The target is a WYL domain-containing protein from Mesobacillus maritimus.

Target sequence: MKSILLKALRDKQPLQMIYLDSKQQFTHRKIIPYALSGNTLKGYCYLRKQIRLFKVDNILSITPDCDAIQSRHIHKKLG

Starting minibinder: GEEEVTIRFSAGGKRISFTYLAPESESREPILFAKLLKALPRYPEERFTDEVIDEILSFFKKVTEGEEGVVFNYDNVKKVLRRIFKSQ

This is the structural model for those sequences.
């Protein structure tokens, strides 16, 4: 998992993740990763619309987010 | 538009919720994780032993093992399930 995070940080690759939050609730989130330091991932969280800190030990799944390709398949006049 | 969807249920004496974005989700990971959560037995807390947690994890590995491009951290899944169901 750490190598996936390091690659995404280098490439500014948006990610999807499944995360256990501090209220012990599971969430599926889209994020833009900014930094990784020890067990802490810093990133923009689309769900909360703000920069958040994530504990790596609470990340259950992480994969690339390919929404840019899907957005191009939607008619461009939407803006 | 994308909307939040929340599934909720009780297992092991705990209230479990999972929130994900729909209908945009073409990702298999939230569907597979929801399947794991729905497969949790509706046992009371004292019946959620380490053996039950290991069986749930084994089921999840079996379900996800054949999915191309799907990435789960099974060690973290195990730790999280133990934290939820084995905590006071």
């Amino acid at each position: 998992m750490k190598s996936i995070l390091l690659k995404a940080l280098r490439d500014k690759q948006p990610l999807q993740m499944i995360y256990l939050d501090s209220k012990q609730q599971f969430t599926h989130r889209k994020i833009i990763p900014y930094a990784l330091s020890g067990n802490t991932l810093k990133g923009y969280c689309y769900l909360r619309k703000q920069i958040r800190l994530f504990k790596v030990d609470n990340i259950l799944s992480i994969t690339p987010d390919c929404d840019a390709i899907q957005s191009r398949h939607i008619h461009k006049k939407l803006g | 538009g994308e909307e939040e969807v929340t599934i909720r249920f009780s297992a092991g004496g705990k209230r479990i919720s999972f929130t994900y974005l729909a209908p945009e989700s073409e990702s298999r990971e939230p569907i597979l994780f929801a399947k794991l959560l729905k497969a949790l037995p509706r046992y009371p807390e004292e019946r959620f032993t380490d053996e039950v947690i290991d069986e749930i994890l084994s089921f999840f590995k079996k379900v996800t093992e054949g999915e191309e491009g799907v990435v789960f951290n099974y060690d973290n899944v195990k730790k999280v399930l133990r934290r939820i169901f084995k905590s006071q």

Nothing here was measured in a lab; the structures and the verdict on each change are all computed predictions.

## Step 1: P30F

Swapping proline for phenylalanine in the binder's first helix made the modelled interaction stronger. Both side chains lay against the target's H28, but an aromatic ring offers histidine a broader face, and removing a proline may also have eased the helix.

Nearby, the binder's L21 reached the target's Y46 and its E29 met the target's Q16, while a salt bridge from binder E2 to target K30 dropped out. The benefit may therefore have been spread beyond the ring itself. P30F became part of the running best.

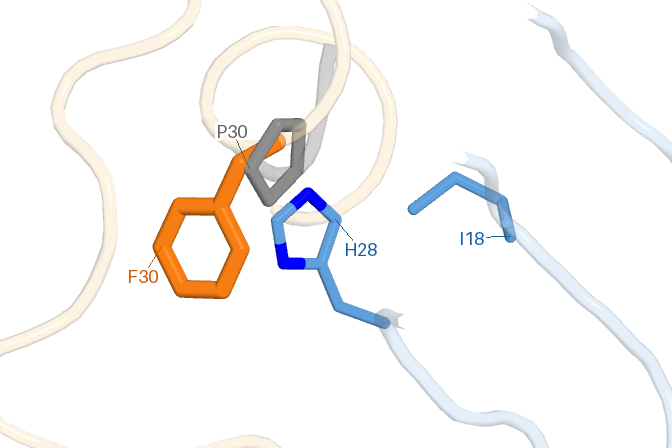
P30F beside the target's I18 and H28, with the old side chain in gray, the new one in orange and target residues in blue. The close-ups each come from a single predicted structure, whose polar contacts are dashed; only those that persist from model to model count as bonds in the text.

## Step 2: F33I

The calculation strongly disfavored F33I, a little further along the same helix. Phenylalanine had spanned a hydrophobic patch formed by the target's I18, F26 and L60, whereas isoleucine reached only I18. It is just as greasy, but it is shorter and has no ring, so it probably left part of the patch uncovered. F33 stayed.

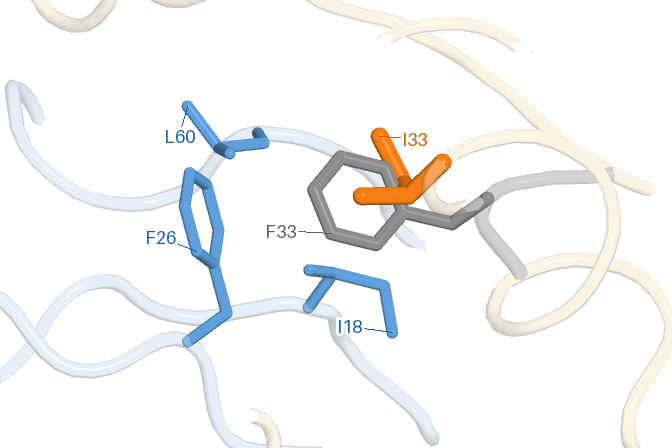
F33I with the target's I18, F26 and L60.

## Step 3: I16V

With I16V, in the binder's second strand, the design ranked worse. The swap removed a single methyl group, and valine still rested on the target's F26 as isoleucine had. The contacts offer no clear explanation, though a smaller side chain may have covered the ring less snugly. The running best kept I16.

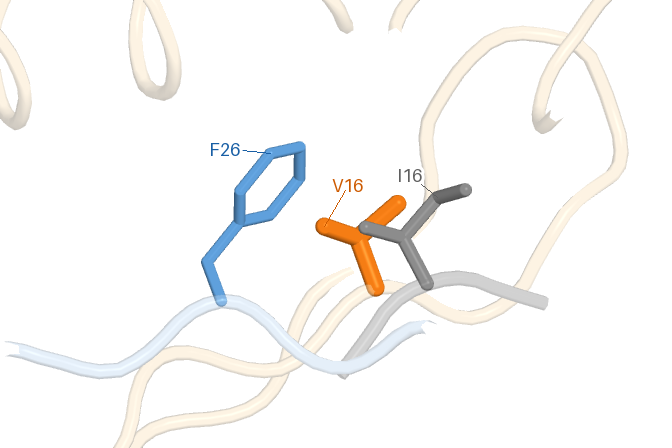
I16V next to the target's F26.

## Step 4: I31Y + P41K + V71Y

These swaps together were favored by the calculation. Binder positions 31 and 41, in the first helix, had no lasting contact with the target before or after. Position 71, in the third strand, was at the interface, where tyrosine kept both valine's contact with the target's I4 and its backbone pairing with the target's I62.

Elsewhere, binder E29 traded a hydrogen bond to the target's T63 for one to the backbone of I62, and binder F33 slipped off the target's L60. A larger side chain against I4 could have helped, as could removing a helix proline, but neither was tested alone. All three swaps were carried forward.

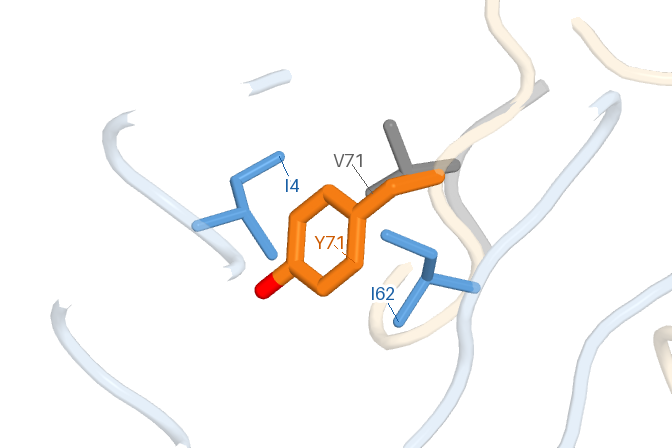
V71Y with the target's I4 and I62.

## Step 5: F33L

F33L ranked far worse than the running best. Leucine held on to the target's I18 but lost F26, much as isoleucine had. Two differently branched side chains had now fallen short in the same way, suggesting that binder position 33 needed phenylalanine's reach and flat ring to engage F26. The swap was dropped.

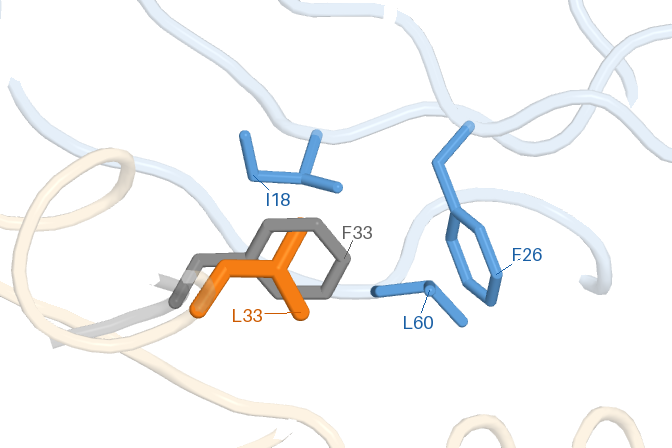
F33L among the target's I18, F26 and L60.

## Step 6: Y20E

The modelled interaction became much weaker with Y20E, in the binder's second strand. Tyrosine had only grazed the target's H28 and L47, and glutamate made no regular contact at all.

The binder nevertheless settled into a different position. Its E4 lost both the target's L47 and a salt bridge to R48, and its F18 came away from the target's H28. Y20 may have been bracing the binder's own structure, a job that a flexible, charged side chain would do poorly. Tyrosine was retained.

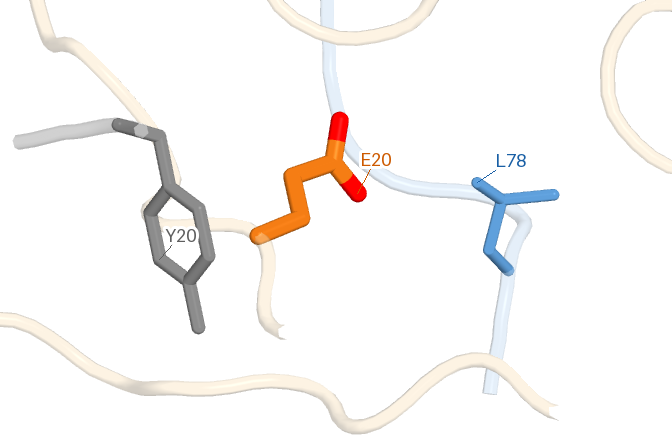
Y20E, with the old binder laid onto the new pose and the target's L78 drawn.

## Step 7: E29P + R42A + F72L

This combination was heavily disfavored by the calculation. E29, in the binder's first helix, had been a polar hub, hydrogen bonding to the target's H28 and S61 and to the backbone of M17 and I62. Proline's side chain cannot form such bonds, and it merely leaned against the target's Q16 and I18.

In the third strand, F72L reduced a firm contact with the target's S61 to a light brush past L60 and S61. Position 42, in the first helix, stayed clear of the target. Losing the E29 network was the likeliest cause, though the swaps were not separated, and none was kept.

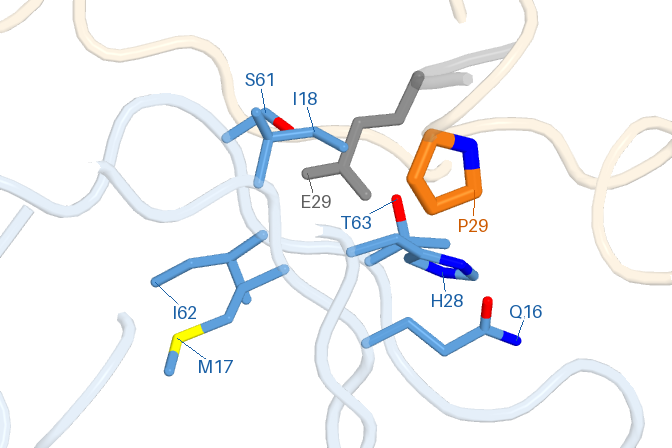
E29P with the target's Q16, M17, I18, H28, S61, I62 and T63.

## Step 8: T6V + F33L

Pairing T6V with F33L left the design ranked far worse. Position 6, in the binder's first strand, did not engage the target as either residue. Leucine at 33 again missed the target's F26, and binder E29 lost its hydrogen bonds to the target's H28 and M17 backbone while gaining one to T63. F33L alone had already caused a large drop, so it probably accounted for this one too. The running best was unchanged.

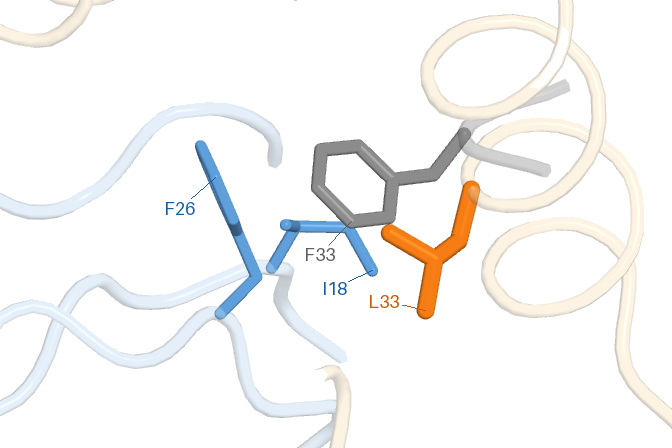
F33L near the target's I18 and F26, with the old binder laid onto the new pose.

## Step 9: L57I + G69S + F72L

The modelled interaction got weaker with this set. Binder G69, in the loop before the third strand, had made a backbone hydrogen bond to the target's T63. Serine lost that bond and only skimmed the target's I62, T63 and P64. Glycine can adopt backbone angles that other residues find costly, which may have mattered in this loop.

Leucine at 72 kept the contact with the target's S61 this time, and position 57, in the second helix, stayed out of the interface. Binder E29 again gave up its bonds to the target's H28 and M17. No single swap could be blamed, and all were discarded.

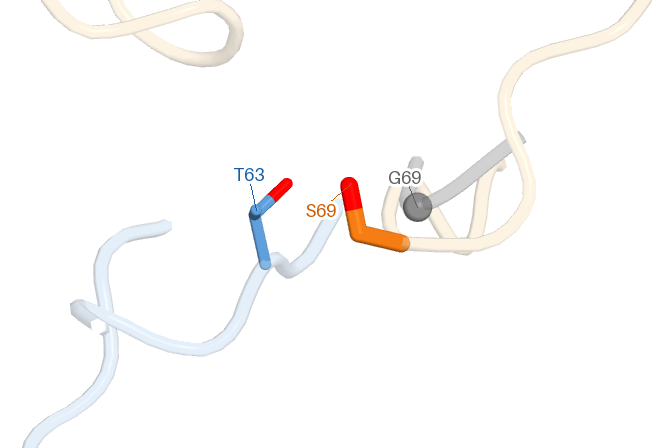
G69S beside the target's T63.

## Step 10: E2P + E45K + D75E

The design ranked far worse after these swaps. None of the binder positions, 2 and 45 in loops and 75 in the third helix, was in sustained contact with the target before or after. Even so, the binder moved, pulling its E4 away from the target's L47 and R48 and its I16 off the target's F26. Local contacts do not explain the movement, and the set was not adopted.

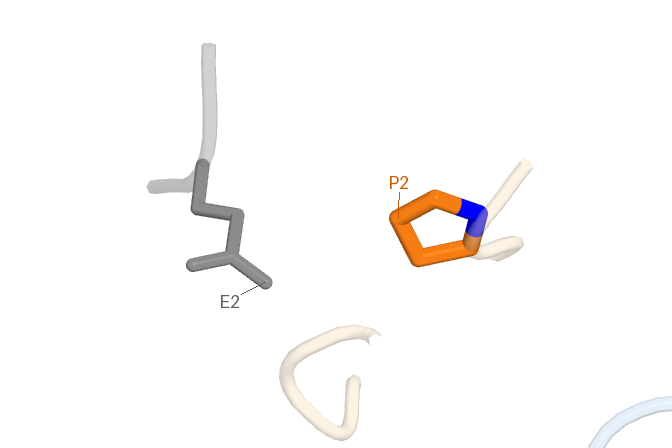
E2P, with the old binder laid onto the new pose and no target residue close enough to draw.

## Step 11: A34F

A34F left the modelled interaction essentially unchanged. Although it sat next to F33 in the binder's first helix, neither alanine nor phenylalanine engaged the target. Neighbors in a helix point in different directions, so the added ring apparently had no target surface to cover. The running best kept alanine.

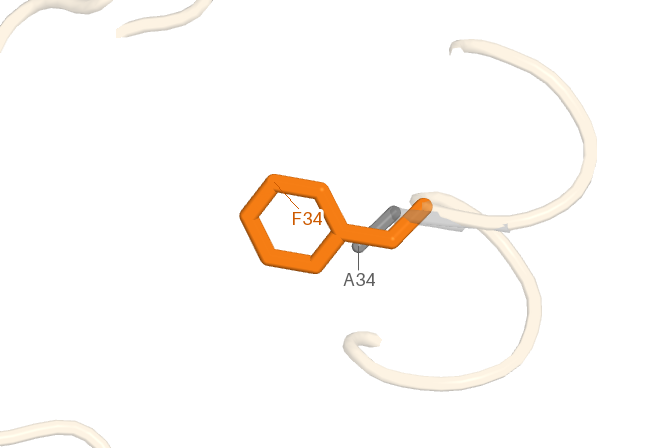
A34F, with no target residue close enough to draw.

## Step 12: V80K

The calculation disfavored V80K, in the binder's third helix. Valine had nestled against the target's L20, F26 and L60. Lysine kept L20 and hydrogen bonded to the target's N58, but left F26 and L60.

Its binder neighbors also lost hydrogen bonds, R83 to the target's N58 and N76 to the backbone of V56. A long, charged side chain seems to have suited this hydrophobic spot poorly while disturbing the polar contacts around it. The swap was set aside.

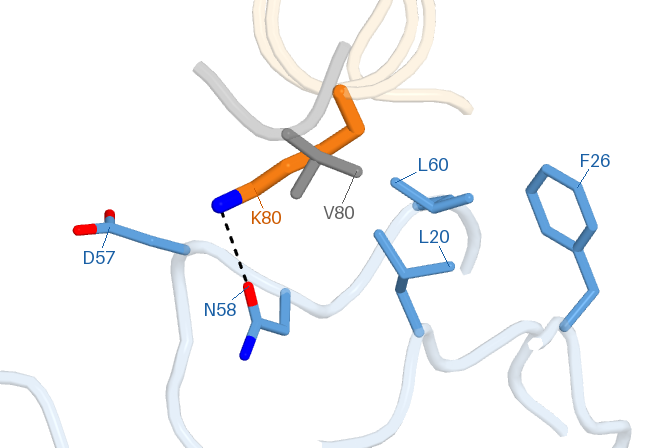
V80K with the target's L20, F26, D57, N58 and L60.

## Step 13: A34F + N73S

This pair ranked about level with the running best. F34 again stayed away from the target. In the binder's third strand, serine at 73 lost asparagine's contact with the target's M1 but preserved the backbone pairing with L60. That pairing does not require a particular side chain, which may explain the tolerance. Binder E29 also lost some bonds to the target's backbone without an evident cost. Neither swap was kept.

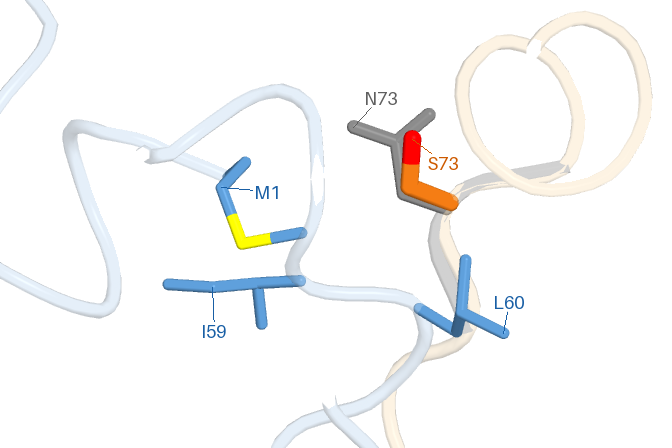
N73S near the target's M1, I59 and L60.

## Step 14: V77I + V80A

The modelled interaction got stronger with these two swaps in the binder's third helix. The larger isoleucine at 77 stayed against the target's L60. Alanine at 80 also kept L60, while giving up valine's contacts with the target's L20 and F26. Further off, binder E29 gained a hydrogen bond to the backbone of the target's I18.

Growing one side chain and shrinking the other may have seated the helix better, and alanine also favors helices more than valine does. Unlike lysine, it brought no charge to the patch. The individual contributions remained unknown, and both swaps joined the running best.

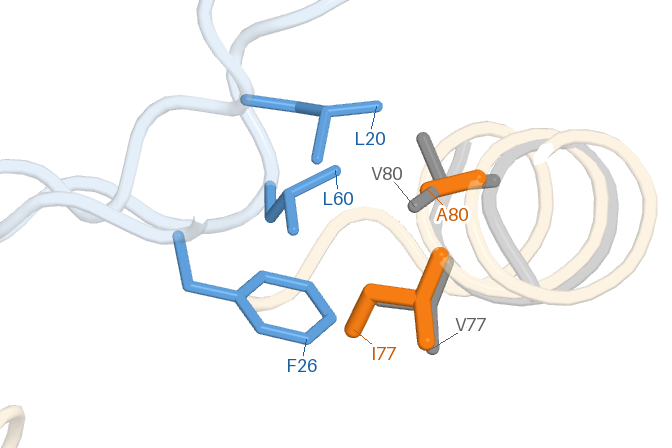
V77I and V80A with the target's L20, F26 and L60.

## Step 15: E29I + F30W + F33L

Changing these positions in the binder's first helix made the design rank worse. Isoleucine at 29 touched the target's I18, H28 and T63 but could supply none of glutamate's hydrogen bonds. Tryptophan at 30 lost the target's H28, leucine at 33 disengaged from the target, and binder L37 came off the target's F26.

Binder Y71 gained hydrogen bonds to the target's M1 and S61, which may have partly offset the losses. With so much changing at once, the cost could not be divided among the swaps, and the running best stood.

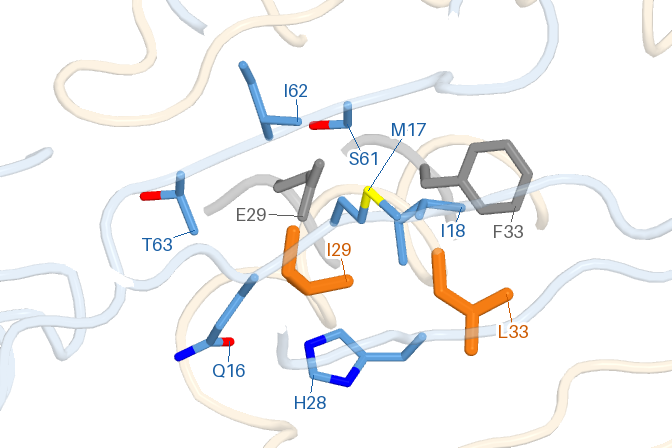
E29I and F33L with the target's Q16, M17, I18, H28, S61, I62 and T63.

## Step 16: L21V + F33Y + L40F

The calculation came out strongly against this combination. In the binder's second strand, L21 had rested on the target's Y46 and L47, while the shorter valine hardly reached L47. In the first helix, L40F lost a faint contact with the target's F26.

Tyrosine at 33 kept the target's I18 and F26, added L60 and hydrogen bonded to S61. However, binder F18 lost the target's T27 and H28, and binder T19 lost its L47. The second strand appears to have loosened, but whether tyrosine contributed is unknown because it was never tried alone. These swaps were dropped.

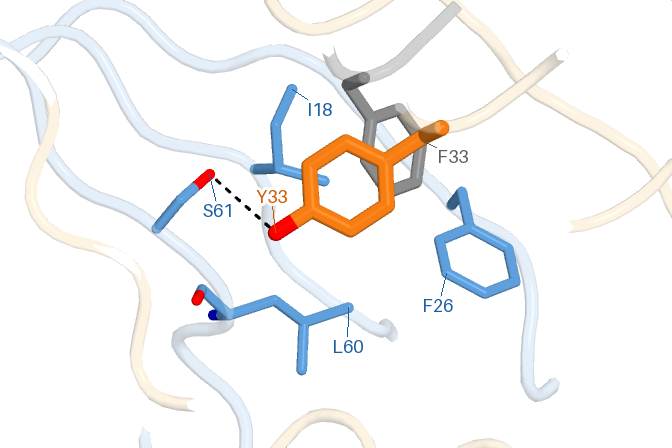
F33Y with the target's I18, F26, L60 and S61.

## The final design

The best design overall came from step 14 and carried P30F + I31Y + P41K + V71Y + V77I + V80A. It ranked far better than the start, with a confidently predicted interface.

Final sequence: GEEEVTIRFSAGGKRISFTYLAPESESREFYLFAKLLKALKRYPEERFTDEVIDEILSFFKKVTEGEEGVYFNYDNIKKALRRIFKSQ

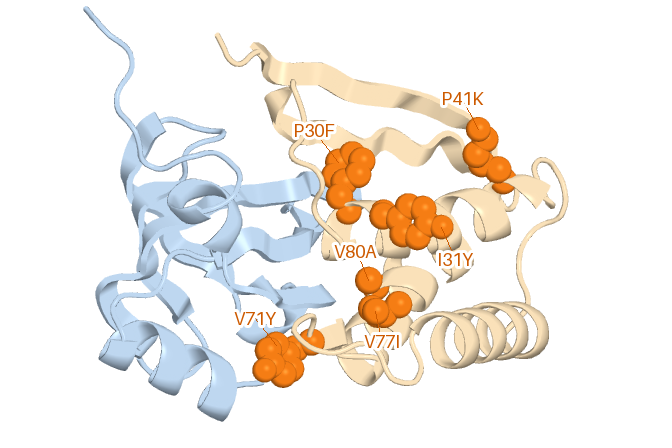
The whole final complex, with the target in pale blue, the binder in pale orange and side chains that differ from the start as orange spheres.

## What this target wants

The predictions favor a binder that pairs with two target strands: binder S17 and T19 along the target's F26 and H28, and binder Y71 and N73 along its I62 and L60. Between them, the target's hydrophobic I18, F26 and L60 are covered by binder I16, F18, F33, L37, I77, A80 and I84. Phenylalanine at 33 is the clearest preference, and isoleucine is favored over valine at 16. Position 80 suits a small nonpolar residue, with alanine favored alongside I77.

Around that core, the calculation favors phenylalanine over proline at binder position 30, against the target's H28. Glutamate at 29, glycine at 69 and leucine at 21 also look worth keeping, although they were only changed in combinations.

The changes to avoid, according to the predictions, are isoleucine or leucine at 33, lysine at 80 and glutamate in place of Y20. Positions with little target contact also call for care, since changing them sometimes moved the whole modelled binder.